Replacements in a nanobody against a CARD domain-containing protein

The target was a CARD domain-containing protein from Bilateria.

Target sequence: MDEKHKELLELHRSKFVRAIDVDRIYSILKSADVLSDDDISTINSQTSKTAKVEKLLDILPSKGMLAFQNLCHALETTYPHLLTLMFLGGNHKNATVATLTI

Starting nanobody, numbered sequentially along its chain: QVQLQESGGGLVQAGGSLRLSCAASEHIDNMLLLGWFRQAPGKEREFVAAITGRGGATYYADSVKGRFTISRDNAKRTQYLQMSSLKPEDTAVYYCAAVPWRLVYGGNEFNVYWGQGTQVTVSS

A model of the two together, with the target as the first chain:
């Protein structure tokens, strides 16, 4: 995963943990070969919905150069609100969002 | 670089309607997200509405939900904000924004793009 994308995910980690149900995005990430069956088993072994998202976000940075774009494909249909928050910050200037993407 | 130009702002009476346009220098299919923000005098810029460039999924601020509609026309490289049941508190400068897919692919572009803004004034 590109370092700028890792930083963007870390900056918005708490928003993702609160909102995401991993079961809604497994299909897209599995079909794109971002997550293996073993990865999904490891994530599903966590005891709460929030702990599952924490584990997903721990794993994704190691899943290659296509991991971030496939996460955005998954969020486009499931959580368009999270894309808006991640890139547009829910606030004012492009400088804030551009800073977040470094 | 994506260039964005807003139009369609003006003075309108409370309860009235107005349609804003935002022309882009690139095809809408090149965008992950398109959106509208607004800034009233002395306030921070706030989110109004967003639409995904390819899928057309929409998201609205609670303050405008049911009154405003975001849409896009790929052939015209344009996004629209249809505003209805306008209130004096909708008075602001409205800015369009675009997030290109190439930002997501890890290329050289790391910017969200903004228009210059168009004034909307709602009188009582």

All structures and effects on binding were computed, and none was measured by experiment.

We began with Val104→Ser in the binder's CDR3, and predicted binding worsened greatly. The valine had nestled against the target's Phe68, Gln69, Cys72 and Phe87, with a backbone hydrogen bond to His5. Serine held no lasting contact, and the pose shifted. A small polar group was probably a poor match for this largely hydrophobic patch.

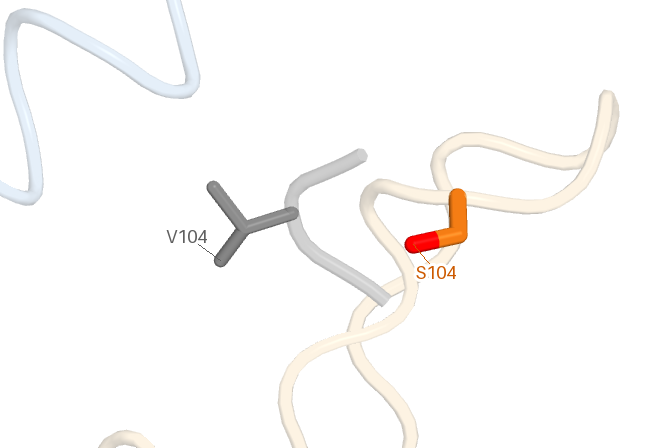
Val104→Ser with the parent overlaid and no target residue near enough to draw; close-ups show old side chains in gray, new ones in orange and target residues in blue. These views use one predicted model apiece and draw its polar contacts as dashes; some don't hold up in repeat predictions, and the text doesn't count them.

Following Leu103→Tyr, the modelled complex was about as stable as the parent's. In a shifted pose, tyrosine kept the backbone hydrogen bond to the target's His5 but gave up leucine's contact with Phe87. The binder's Phe110 reached that ring instead, perhaps compensating.

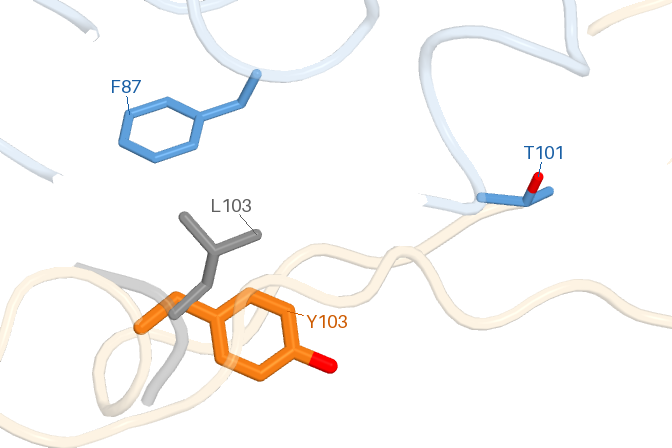
Leu103→Tyr, with the target's Phe87 and Thr101.

Here is what Leu32→Ser did in CDR1: it sharply lowered predicted affinity. Leucine had rested on the target's Leu83 and Phe87, and the mutant could not be placed reliably. I infer that those nonpolar helix residues needed a hydrophobic partner.

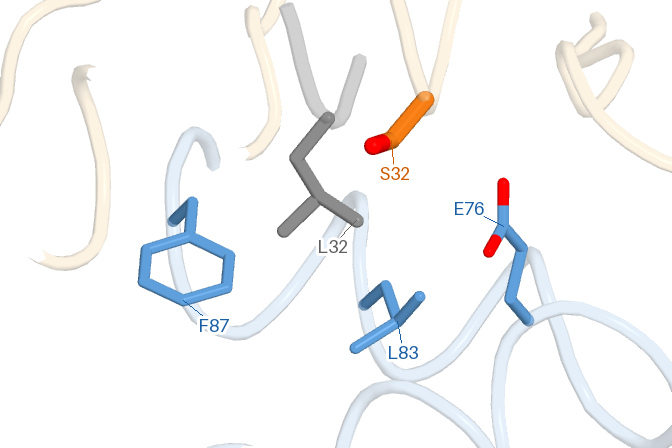
Leu32→Ser, with the target's Glu76, Leu83 and Phe87.

The Thr52→Arg/Val104→Thr mutant probably bound far less strongly, according to the model. Thr52, in CDR2, had lain against the target's Glu76, which might seem to invite an arginine. But no dependable pose emerged, and with Val104 also changed, neither replacement could be singled out.

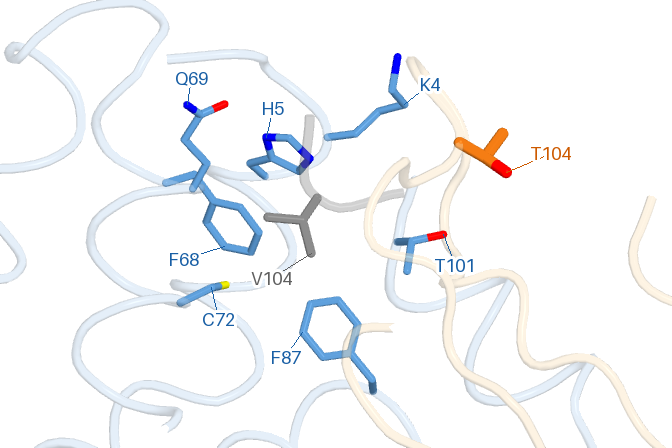
Val104→Thr overlaid on the parent's pose, with target residues including His5, Phe68, Cys72 and Phe87.

The Leu33→Phe/Trp101→Tyr/Tyr105→Leu mutant's predicted grip was much looser than the parent's. Leu33 had touched the target's Leu83 and Phe87, Trp101 its Cys72, and Tyr105 its Gln69. These side chains all changed shape at once, and the resulting pose was too uncertain to show which mattered.

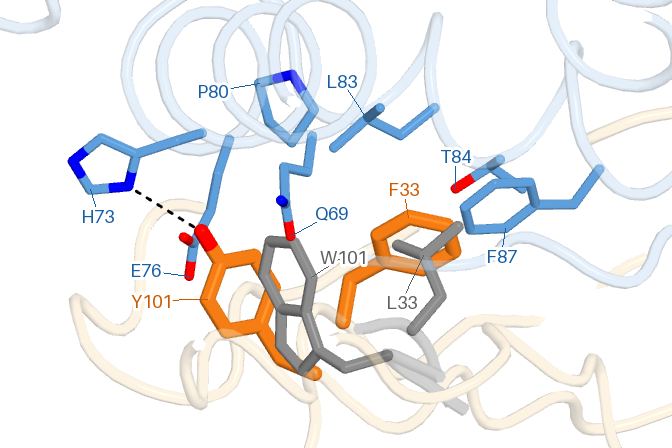
Leu33→Phe and Trp101→Tyr, with target residues including His73, Glu76, Leu83 and Phe87.

The computed verdict on Thr52→Val/Gly107→Leu was reduced binding. Valine kept threonine's contact with the target's Glu76 and added Pro80, whereas leucine found no stable partner where glycine had grazed Lys4. The binder's Val112 also left the target's Leu88. Losing a hydroxyl beside an acid or stiffening CDR3 could each have been costly.

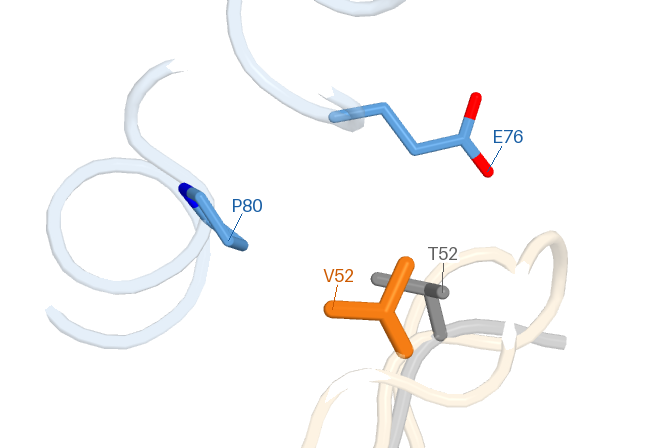
Thr52→Val, with the target's Glu76 and Pro80.

Next came Gly106→Pro, and predicted binding held. Glycine had only brushed the target's Asp2 and His5; proline leaned on Met65, and the neighbouring Gly107 formed a backbone hydrogen bond to Asp2. The loop seemed to tolerate a rigid residue here without profiting from it.

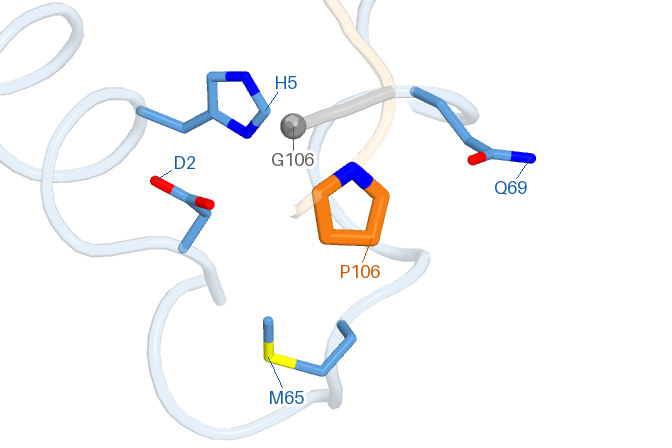
Gly106→Pro, with the target's Asp2, His5, Met65 and Gln69.

Following Trp101→Phe/Val104→Thr, the modelled complex was less stable. Phenylalanine traded the target's Cys72 for packing and a backbone hydrogen bond with His73. Threonine scarcely reached His5 and lost valine's hydrophobic contacts as the pose moved. That resembled the serine mutant, though either replacement might have contributed.

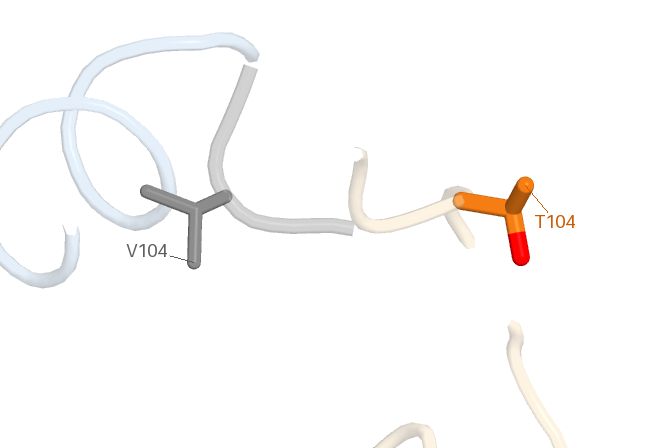
Val104→Thr with the parent overlaid and no target residue near enough to draw.

Here is what Ala57→Gly/Gly106→Ser did: it raised predicted affinity, and this mutant became the parent. Losing the methyl group in CDR2 weakened contact with the target's Pro80, while serine merely skimmed His5. The binder's Tyr59 gained the target's Thr84, and its Phe110 left Lys4. These small changes did not clearly explain the gain.

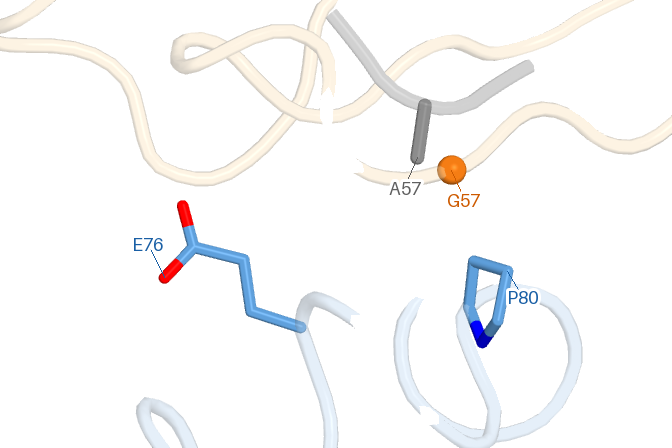
Ala57→Gly, with the target's Glu76 and Pro80.

The Ser106→Asn/Phe110→Tyr mutant was expected to bind about as strongly as this new parent. Asparagine, like serine, hardly met the target's His5. Tyrosine lost phenylalanine's packing against the target's Leu8 and Phe87, so those contacts appeared dispensable in this setting.

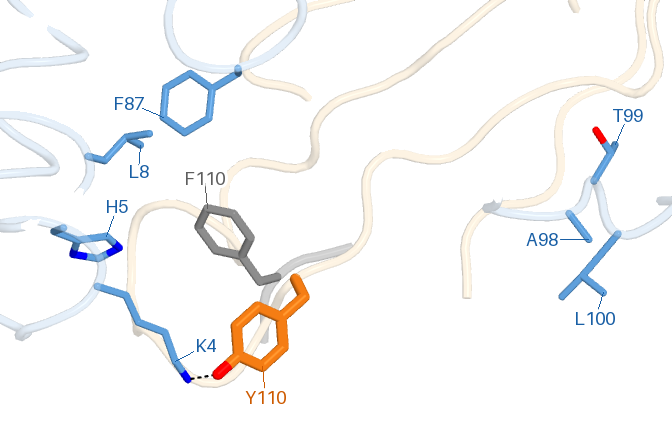
Phe110→Tyr, with target residues including Lys4, His5, Leu8 and Phe87.

The Leu103→Arg/Tyr105→Leu mutant's modelled grip was neither tighter nor looser. Arginine gave up the backbone hydrogen bond to the target's His5 and the contact with Phe87, while leucine took over tyrosine's place against Gln69. As before, position 103 looked permissive, and position 105 did not seem to require a ring.

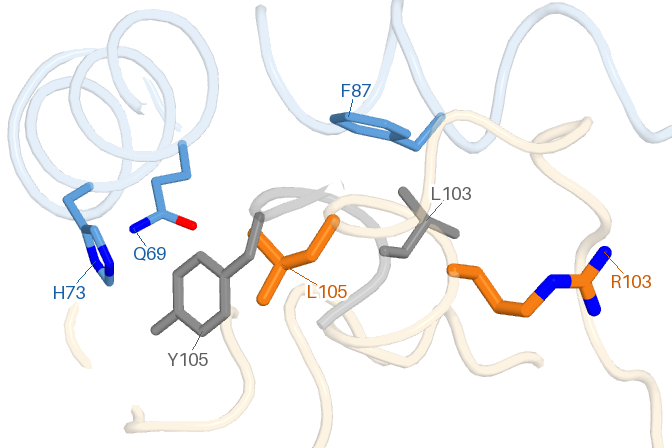
Leu103→Arg and Tyr105→Leu, with the target's Gln69, His73 and Phe87.

The computed verdict on Trp101→Arg was reduced binding. Tryptophan had spread across the target's Cys72, His73 and Glu76, and arginine exchanged that surface for a salt bridge to Glu76. The pose shifted, and the binder's Val104 slipped off the target's Phe68 and Gln69. In this parent, the charge pair apparently did not repay the lost packing.

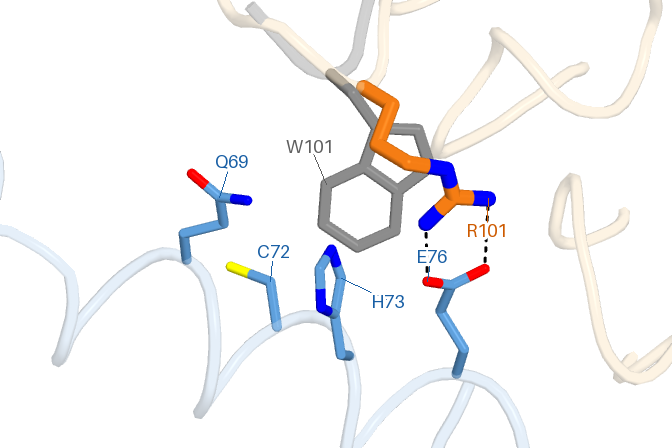
Trp101→Arg, with the target's Gln69, Cys72, His73 and Glu76.

Then came Val104→Thr on its own, and predicted binding worsened. Threonine is close to valine in shape but swaps a methyl for a hydroxyl, and it lost hold of the target's Phe68, Gln69, Cys72 and Phe87 as the binder moved. Together with the serine result, this suggested that the site disfavored polarity even at the same size.

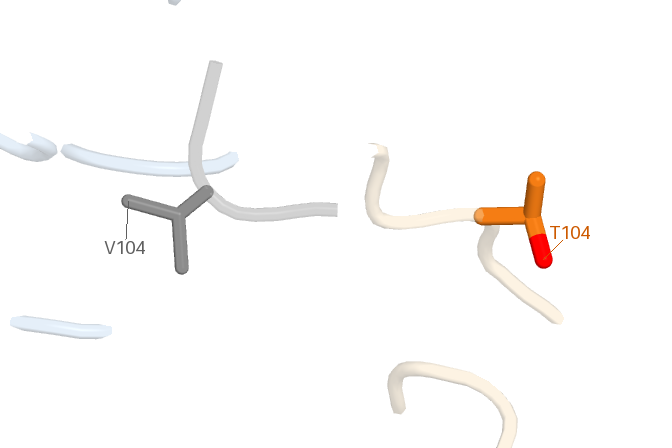
Val104→Thr with the parent overlaid and no target residue near enough to draw.

Following Tyr59→Val in CDR2, the modelled complex was more stable, and this mutant became the parent. Tyrosine had contacted the target's His81 and Thr84; valine met Pro80, His81 and Ile102. The pose shifted and the framework engaged the target's C-terminal tail: the binder's Phe37 touched Val97, and its Arg45 touched Ala95 and formed a backbone hydrogen bond with Thr96. The smaller side chain may have made room for that tail.

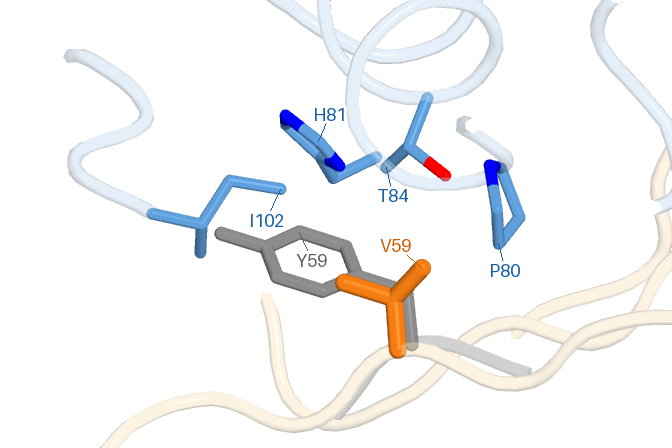
Tyr59→Val, with the target's Pro80, His81, Thr84 and Ile102.

Here is what Trp101→Arg did in the Val59 parent: it left predicted affinity about unchanged. Arginine again traded broad packing for a salt bridge with the target's Glu76, and the binder's Leu32 and Thr52 made new contacts with that residue. The exchange looked much like the earlier one, so the contacts did not reveal why it cost less here. Tryptophan stayed.

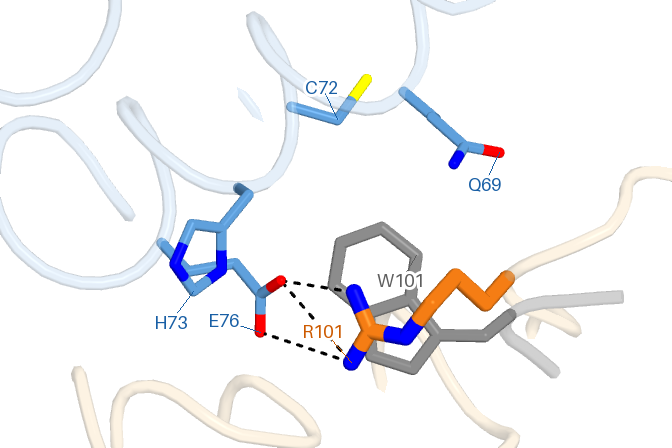
Trp101→Arg, with the target's Gln69, Cys72, His73 and Glu76.

The Gly107→Asn/Phe110→Ile/Asn111→Trp mutant was expected to bind far less strongly. Asparagine lost glycine's light contact with the target's N-terminal end, and isoleucine kept Phe87 but not His5 or Leu8. Tryptophan, replacing a residue that had grazed the target's Lys93, hydrogen-bonded to the backbone of Phe87. The binder sat in a different pose, perhaps because CDR3 had been reshaped, and no single replacement could be blamed.

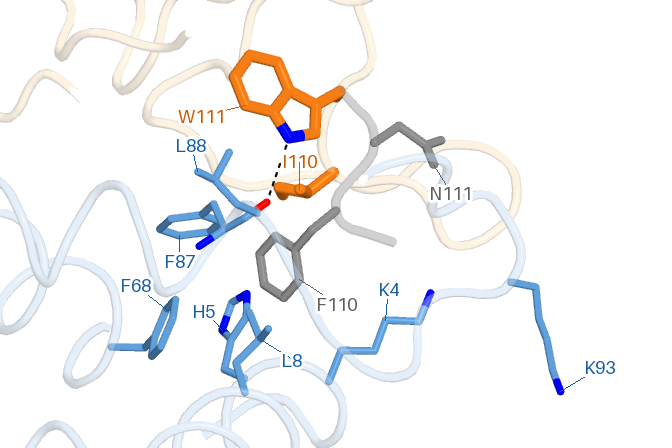
Phe110→Ile and Asn111→Trp, with target residues including His5, Leu8, Phe87 and Lys93.

The Ile28→Thr/Trp101→Arg/Leu103→Glu mutant's predicted grip was tighter than the parent's, and it was kept. Arginine once more paired with the target's Glu76, while positions 28 and 103 had no lasting target contact before or after. Elsewhere, the binder's Glu109 formed a salt bridge with the target's Lys4, and its Tyr105 reached Cys72. Because arginine alone had been neutral, one or both companions presumably helped indirectly.

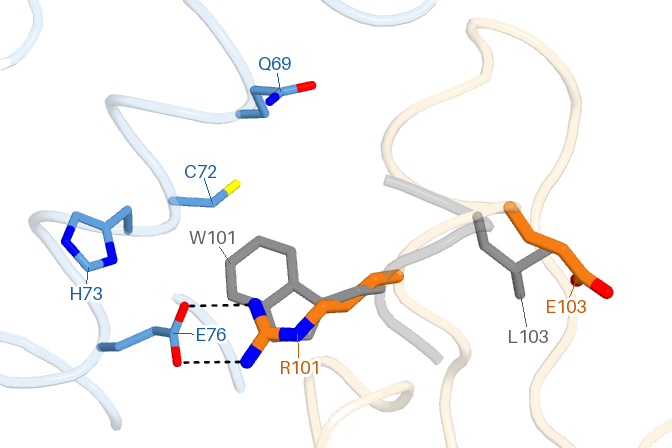
Trp101→Arg and Leu103→Glu, with the target's Gln69, Cys72, His73 and Glu76.

That mutant was the best overall, with a confidently modelled interface and far better predicted binding than the starting nanobody. It carried Ile28→Thr/Ala57→Gly/Tyr59→Val/Trp101→Arg/Leu103→Glu/Gly106→Ser.

Final sequence: QVQLQESGGGLVQAGGSLRLSCAASEHTDNMLLLGWFRQAPGKEREFVAAITGRGGGTVYADSVKGRFTISRDNAKRTQYLQMSSLKPEDTAVYYCAAVPRREVYSGNEFNVYWGQGTQVTVSS

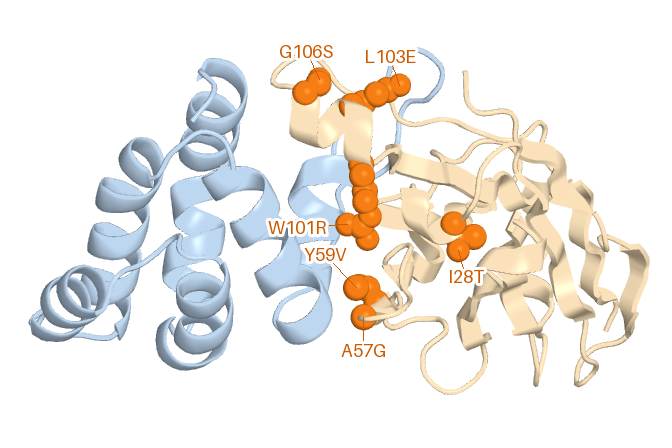
The whole final complex, with the target in pale blue, the binder in pale orange and side chains that differ from the start as orange spheres.

What did this target want? The predictions favored hydrophobic cover for its Leu83, Phe87 and Leu88, supplied by the binder's Leu32, Leu33, Phe37, Val99, Val104, Phe110 and Val112. They favored compact valine over tyrosine at binder position 59, with the framework's Phe37, Arg45, Phe47 and Trp114 lying along the target's tail. Around that core, the best model paired the binder's Arg101 with the target's Glu76 and its Glu109 with Lys4, although the arginine was part of a gain only alongside other replacements. Binder positions 103 and 106 accepted varied chemistry.

The predictions argued against serine at binder position 32 and against serine or threonine at 104. They also favored keeping Gly107, whose backbone finally bonded to the target's His5, though it was only ever replaced in combination.